# Nanobody variants against a Chryseolinea DinB family protein

Target, a DinB family protein from Chryseolinea: MTTNQLLSTLQSNIHALVETVETEFMPLPDAALNTKEAPDRWSILECLEHLNRYSRYYNTALAKAIARAKTQNQARDEQARSTWLGQKFIAMVHPSNVKKQKTFKSMNPAQSVLDRSVVDEWMHHQEQRLELLKEARSINLNQSHVPIEFFKWLRLNVGDTFQLLVAHEQRHLLQALRVKARVEPVFAPALKV

Starting nanobody, numbered sequentially along the chain: QVQLVESGGGLVQTGGSLRLSCAASGRTDSLRAMGWFRQAPGKEREFVSSIYLNSGIPFYANSVKGRFTISRDNAKNTVYLQMNSLKAEDTAVYYCAASVRLSALRLLGDGDIYWGQGTQVTVSS

Predicted starting complex, target first:
Amino acid sequence: MTTNQLLSTLQSNIHALVETVETEFMPLPDAALNTKEAPDRWSILECLEHLNRYSRYYNTALAKAIARAKTQNQARDEQARSTWLGQKFIAMVHPSNVKKQKTFKSMNPAQSVLDRSVVDEWMHHQEQRLELLKEARSINLNQSHVPIEFFKWLRLNVGDTFQLLVAHEQRHLLQALRVKARVEPVFAPALKV
Amino acid sequence: QVQLVESGGGLVQTGGSLRLSCAASGRTDSLRAMGWFRQAPGKEREFVSSIYLNSGIPFYANSVKGRFTISRDNAKNTVYLQMNSLKAEDTAVYYCAASVRLSALRLLGDGDIYWGQGTQVTVSS
């Protein structure tokens, strides 16, 4: 996959996520956004807060990696290449993976007091990530690396990091759409593509 | 519908300060974001600053970061743009904007944008 194809696909995927949140979740009452269908299941806001916790780390880490790459005069590579480690992490969070994953304690939104400002923060993180994608067009995605949160001795290249984050967003927005269908009168959920 | 009324424009010397206000009226309970754009003669309208009304998260164009501060008073349905250290290149008509979508002012989207009539800011040396 070329670097430009990857970055353009990720940009389009983020725009689709933004549209989904604006059309499917923003119109809901605050009570619906916070309703849990069971004590051990996340509300819509908890799904978004979980994503915000990843974005707080990874948007900053991506910004640092991209800035460093620009000062290092890296030769651009027209190809974006996933590593074996990157493919494993992407596959783990991919929306098609039906296996439930354990959540790190610090990324678990349970017991948080949440309100609609979680949606504002989520939107802010998407705008930041779109800007990071624009900046990433001028660097070598294969040679710039981001430490994995919780496994900081392991690193993903910038290309795999973006893919991981977008797949993770897609996974939990689909989860949030299923929650919406259960806590609101019947309306078939739609993910914009 | 939403109506936006700007005030606070005028003539100011380079290095001076000016504070713009934009009061929203009508069906304001659905508004999610408000902000400011500007248009100099012969140039396209450009983003200056915006704020998410619920959370207060602000955004700034790079050309104004550190000099301009956006704020809101939700009780009055009003946003303010404090403009400090003004430069000749800040001369423009400043337009208040509002939207029911968080993304519309910063990202290209299909949401409605309500516009004010504009207020002239002139920075002289």

All structures and effects here come from comparing predicted interfaces, not from measurement.

## Phenylalanine 59 to proline, leucine 107 to histidine

Our model suggests that these replacements severely hinder recognition of the target. In the parent sequence, Phe59 (CDR2) rests against target His124 and Glu127, and Leu107 (CDR3) against Val18, Glu127 and Leu130. The variant has no reliable pose, so its contacts are unknown. Proline may strain the backbone, and histidine is more polar than leucine.

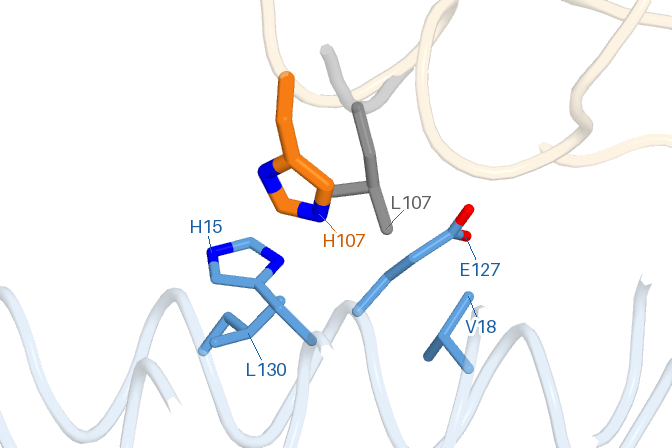
Leucine 107 to histidine near target Val18, Glu127 and Leu130, with old side chains gray, new ones orange and target residues blue. Dashes in these pictures mark polar contacts in a single prediction; the text goes by what most predictions agree on, which may be fewer bonds.

## Serine 103 to leucine, arginine 106 to leucine

With these CDR3 replacements, predicted affinity falls sharply. Binder Ser103 only grazes target Val18, Glu22 and Met123, while Arg106 forms a salt bridge with Glu127. No clear placement emerges, perhaps because leucine crowds position 103 or suits the acidic surroundings poorly.

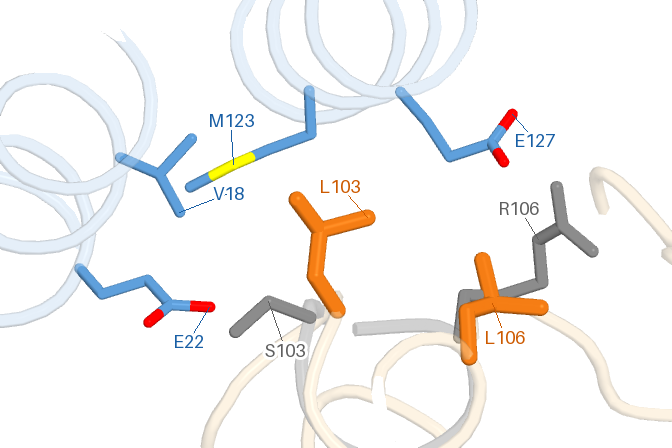
Serine 103 and arginine 106 to leucine, near target Glu22 and Glu127.

## Arginine 101 to tryptophan, leucine 107 to lysine

Were the binder to take on this pair, the expected result would be a large loss of binding. Its Arg101, in CDR3, forms salt bridges with target Glu19 and Glu22, which tryptophan cannot do. Lysine brings a charge to where Leu107 meets the target's nonpolar Val18 and Leu130. Either could explain the uncertain pose.

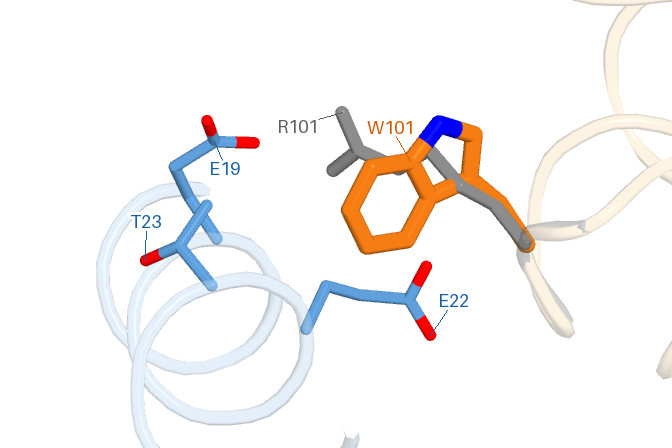
Arginine 101 to tryptophan, overlaid on the parent's pose near target Glu19 and Glu22.

## Phenylalanine 59 to leucine, leucine 102 to tyrosine, arginine 106 to lysine, leucine 107 to valine

With these applied, binding is predicted to be greatly reduced, and no dependable pose remains. Binder Leu102, in CDR3, nestles among target Met26, Val119, Asp120 and Met123, where tyrosine may be too bulky. The other replacements are milder but also alter contacting side chains.

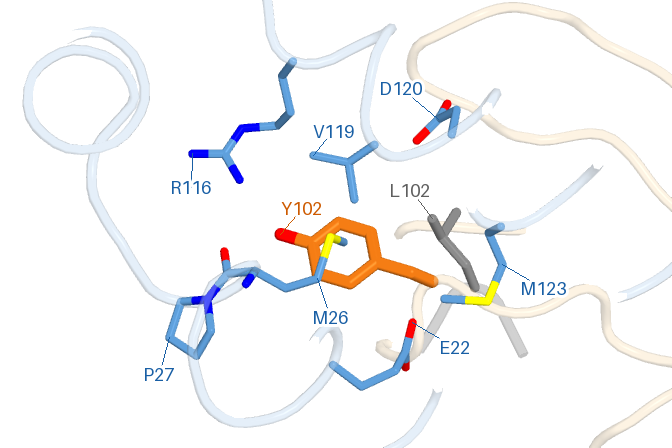
Leucine 102 to tyrosine, overlaid on the parent's pose near target Met26, Val119 and Met123.

## Aspartate 29 to phenylalanine, phenylalanine 59 to valine, arginine 106 to glycine, isoleucine 113 to leucine

This combination probably makes a much better binder, and it becomes the parent sequence. Binder positions 29 (CDR1) and 113 (CDR3) make no lasting target contact before or after. Val59 keeps target Glu127 but loses His124, and Gly106 gives up the Glu127 salt bridge.

Elsewhere, binder Tyr52, Ser55 and Ile57 gain contact with target His124, Ser117 and Glu121, respectively, while Arg101 loses its Glu19 bridge and Leu107 leaves Leu130. Glycine may let CDR3 settle differently, and removing Asp29 may ease repulsion from this acidic face, but no replacement can be credited alone.

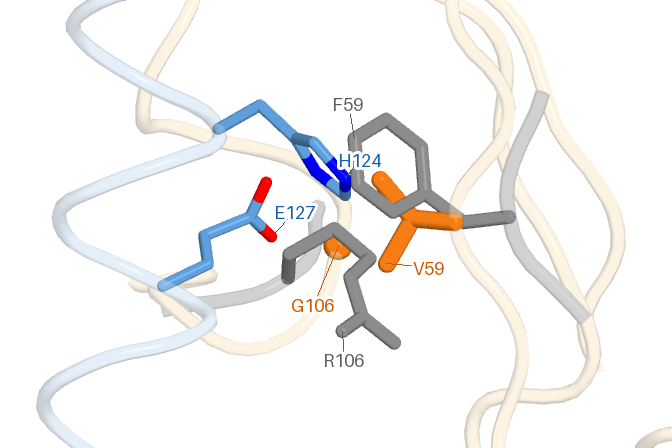
Phenylalanine 59 to valine and arginine 106 to glycine, near target His124 and Glu127.

## Tyrosine 52 to glutamine, serine 55 to tyrosine, glycine 106 to asparagine, leucine 107 to tyrosine

The model suggests that this set badly impairs recognition, leaving the pose unresolved. In the parent's CDR2, Tyr52 lies against target Asp120, Met123 and His124 and hydrogen-bonds to Glu127, while Ser55 hydrogen-bonds to Asp120. Glutamine lacks the broad ring, and tyrosine may not fit serine's space. The CDR3 replacements also add bulk beside target Glu127.

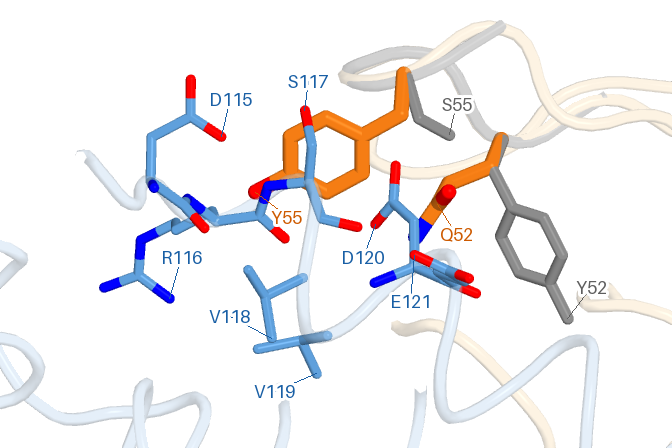
Serine 55 to tyrosine and tyrosine 52 to glutamine, overlaid on the parent's pose near target Asp120.

## Glycine 106 to alanine, leucine 108 to phenylalanine

With this pair, computed affinity drops steeply. Binder Leu108, in CDR3, sits against target Val18, Met123 and Glu127, whereas Gly106 only brushes Glu127. The variant finds no convincing position, possibly because the ring is too large or the loop needs glycine's backbone freedom.

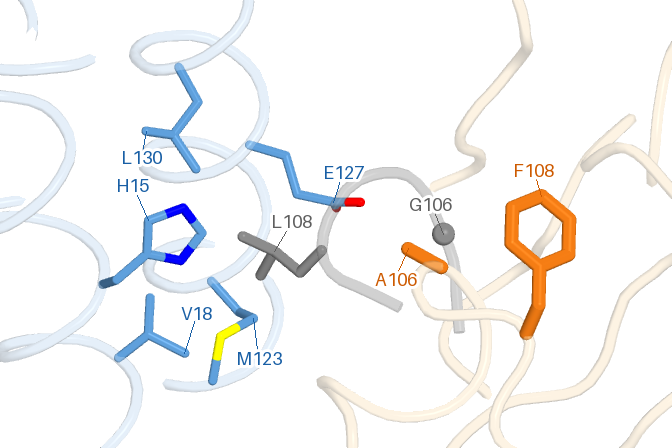
Leucine 108 to phenylalanine and glycine 106 to alanine, overlaid on the parent's pose near target Met123 and Glu127.

## Tyrosine 52 to methionine, leucine 108 to isoleucine

Adopting these would be expected to cost much of the binding. Both original binder residues touch target Met123. Methionine lacks tyrosine's ring and hydroxyl, and isoleucine branches closer to the backbone than leucine. The unsettled pose hints that shape matters here as well as hydrophobicity.

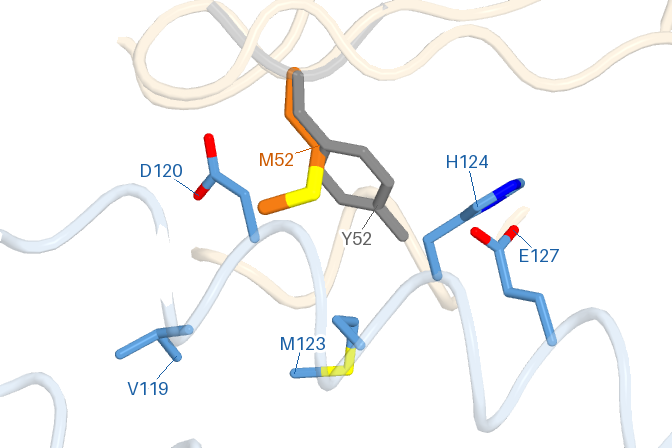
Tyrosine 52 to methionine, overlaid on the parent's pose near target Met123, His124 and Glu127.

## Leucine 53 to alanine, valine 59 to proline, leucine 107 to phenylalanine, leucine 108 to arginine

With these in place, modelled binding is far weaker, with no trustworthy pose. Binder Leu53 (CDR2) has no stable target contact, but the other three residues all meet target Glu127. Although arginine might pair with that glutamate, it also puts a charge beside Val18 and Met123, a plausible liability.

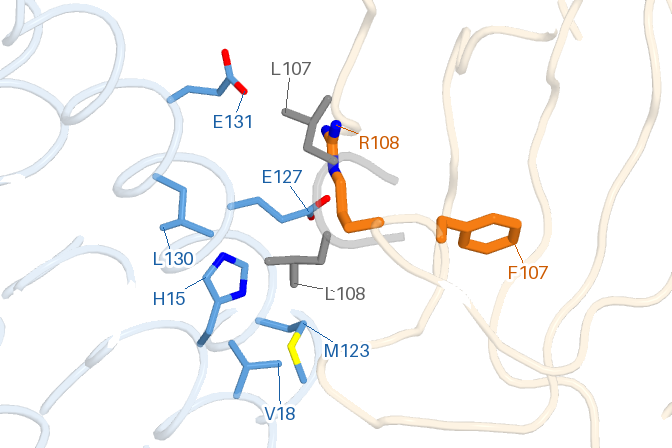
Leucine 108 to arginine and leucine 107 to phenylalanine, overlaid on the parent's pose near target Val18 and Glu127.

## Valine 59 to phenylalanine, leucine 102 to glycine

This pair probably makes a much worse binder, which the model cannot place reliably. Phenylalanine restores the starting residue at binder position 59. Glycine removes the side chain lying among target Met26, Val119 and Met123, making it the likelier cause.

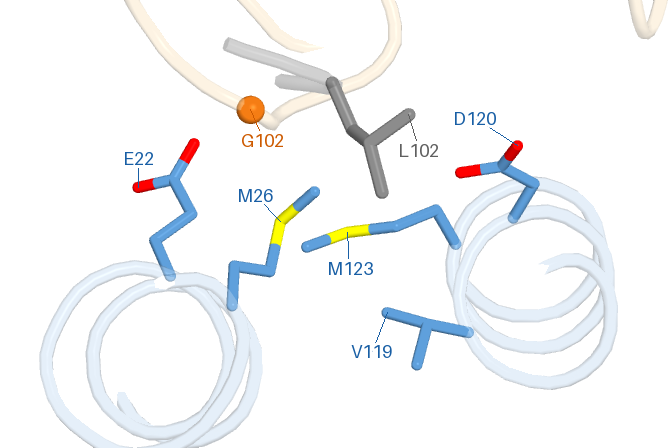
Leucine 102 to glycine near target Met26, Val119 and Met123.

## Tyrosine 52 to tryptophan, serine 55 to isoleucine, proline 58 to asparagine, serine 103 to asparagine

Our model suggests that these changes strongly hinder recognition. Binder Pro58 (CDR2) only skims target His124, and Ser103 rests on Glu22. Isoleucine removes Ser55's hydroxyl beside target Asp120, while tryptophan enlarges the ring next to it. Crowding is plausible, though the pose is too uncertain to show it.

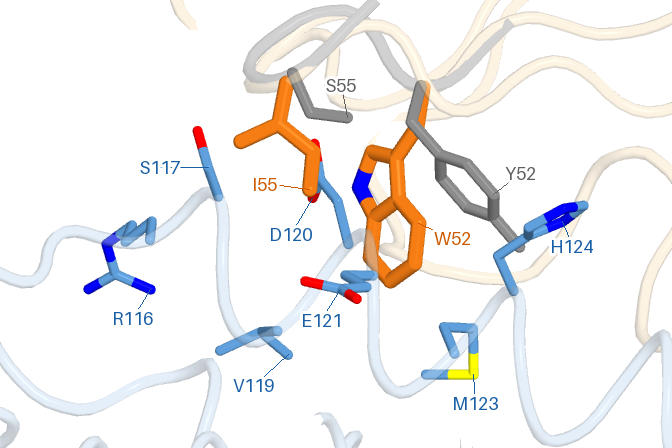
Tyrosine 52 to tryptophan and serine 55 to isoleucine, overlaid on the parent's pose near target Asp120 and His124.

## Valine 59 to phenylalanine, valine 100 to alanine

With these replacements, predicted affinity rises, and the variant becomes the parent sequence. Binder Phe59 touches target Glu127 as valine did, and position 100 (CDR3) has no steady contact either way. Framework Lys65 gains a salt bridge with target Glu131, and Arg101 regains its bridge with Glu19. Meanwhile Tyr52 loses its hydrogen bond to Glu127, and Ser55 leaves Ser117.

The added charge pairing may explain the gain, though neither replacement is isolated. That Phe59 is tolerated here points further to Gly102 as the earlier problem.

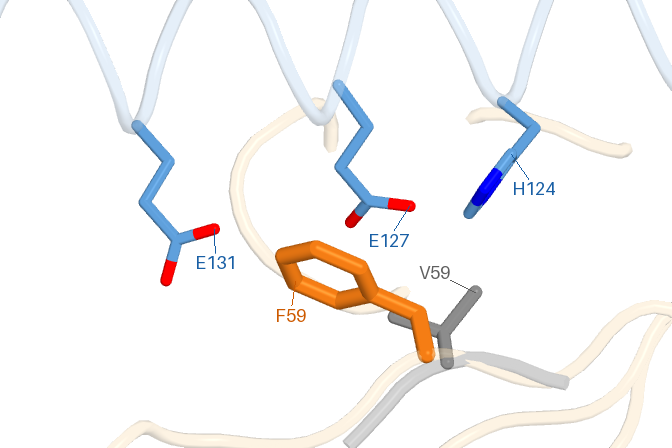
Valine 59 to phenylalanine near target His124, Glu127 and Glu131.

## Serine 55 to asparagine, serine 103 to lysine

Were the binder to carry these, a major loss of binding would be expected. Its Ser55 hydrogen-bonds to target Asp120, and the Ser103 backbone to Glu22. Asparagine can donate hydrogen bonds and lysine complements acids, yet no firm pose results, suggesting limited room at one or both sites.

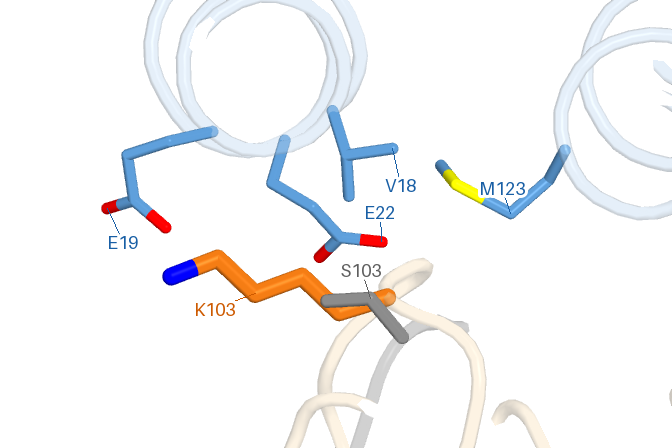
Serine 103 to lysine, overlaid on the parent's pose near target Glu19 and Glu22.

## Isoleucine 57 to glycine, arginine 101 to asparagine

With both applied, computed binding is heavily reduced and the placement becomes doubtful. Glycine strips away the binder side chain covering target Asp120, Glu121 and His124, and asparagine cannot sustain the Glu19 salt bridge. Both losses may contribute.

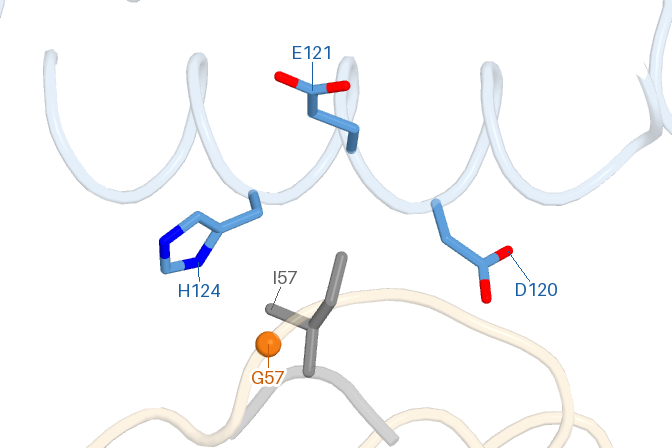
Isoleucine 57 to glycine, overlaid on the parent's pose near target Asp120, Glu121 and His124.

## Asparagine 54 to histidine, leucine 108 to alanine

These replacements probably give a far poorer binder, without a clear pose. Binder Asn54 (CDR2) lightly touches target Arg116, Ser117 and Asp120, whereas Leu108 now spans Met123, Gln126, Glu127 and Leu130. Alanine's inability to fill that space seems the stronger explanation.

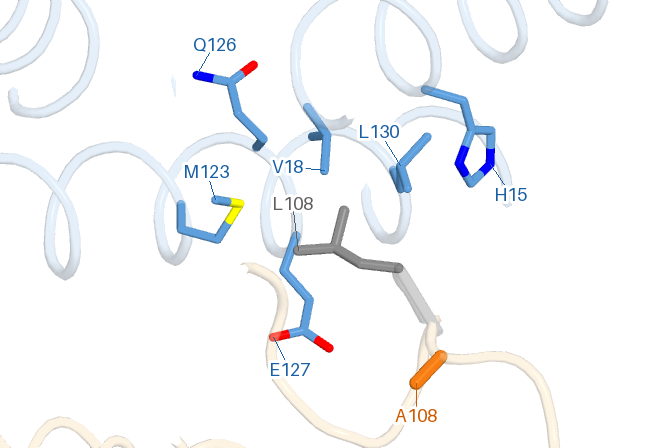
Leucine 108 to alanine, overlaid on the parent's pose near target Met123, Gln126 and Leu130.

## Leucine 102 to aspartate, serine 103 to alanine, glycine 106 to serine, leucine 108 to phenylalanine

The model suggests that this CDR3 set greatly weakens recognition and yields no reliable complex. Aspartate puts a negative charge in a largely nonpolar site flanked by target Glu22 and Asp120. Losing the binder's Ser103 hydroxyl, restricting position 106 and enlarging position 108 could add to the damage.

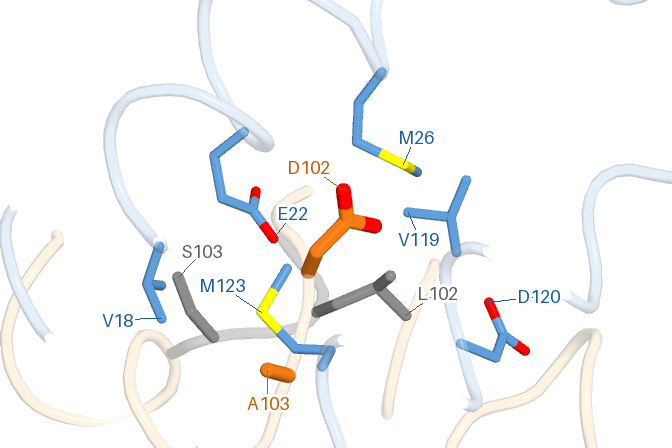
Leucine 102 to aspartate and serine 103 to alanine, overlaid on the parent's pose near target Glu22 and Asp120.

## Tyrosine 52 to leucine, leucine 108 to asparagine

With this pair, modelled affinity falls a long way, and the pose is again uncertain. Leucine probably covers target Asp120, Met123 and His124 less well than the binder's tyrosine ring, while polar asparagine seems a poor partner for Met123 and Leu130.

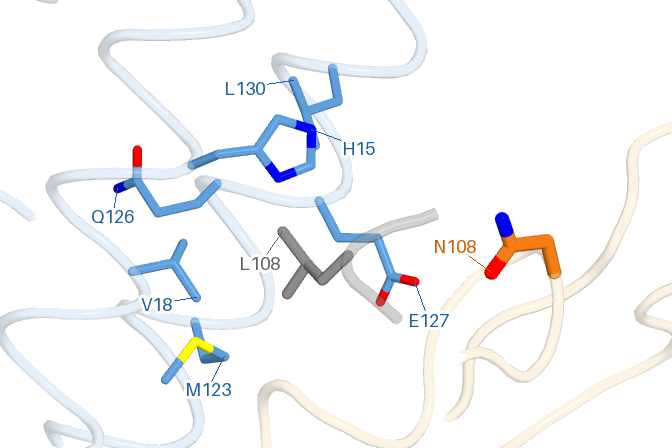
Leucine 108 to asparagine, overlaid on the parent's pose near target Met123 and Leu130.

## What the predictions favor

The best design carries aspartate 29 to phenylalanine, valine 100 to alanine, arginine 106 to glycine and isoleucine 113 to leucine. Its interface is confidently modelled, and it is predicted to bind far better than the start.

Final sequence: QVQLVESGGGLVQTGGSLRLSCAASGRTFSLRAMGWFRQAPGKEREFVSSIYLNSGIPFYANSVKGRFTISRDNAKNTVYLQMNSLKAEDTAVYYCAASARLSALGLLGDGDLYWGQGTQVTVSS

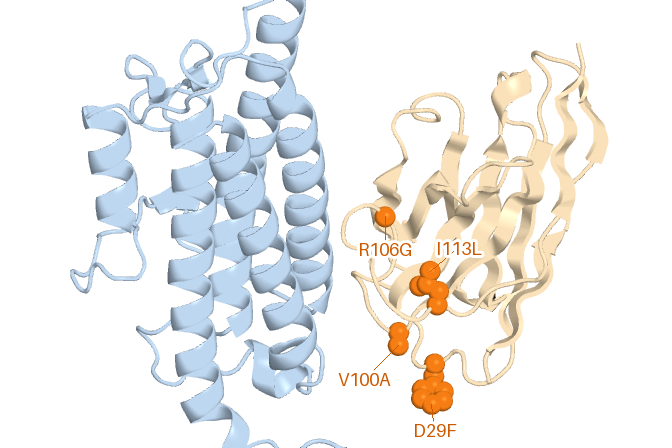
The final complex, with target pale blue, binder pale orange and side chains that differ from the start as orange spheres.

The target offers an acidic helical face with nonpolar patches. The predictions favor leucines at binder positions 102, 107 and 108, covering target Met26, Val119, Met123 and Leu130, and Tyr52, Ile57 and Phe59 along the helix from Asp120 to Glu127, though valine also serves at 59. They favor small serines at 55 and 103 for hydrogen bonding to target Asp120 and Glu22, positive Arg101 and Lys65 opposite Glu19 and Glu131, and glycine at 106.

Because replacements always come in groups, these preferences are inferences. The predictions argue against resizing or charging the three leucines, enlarging the serines, or giving up Tyr52 or Arg101.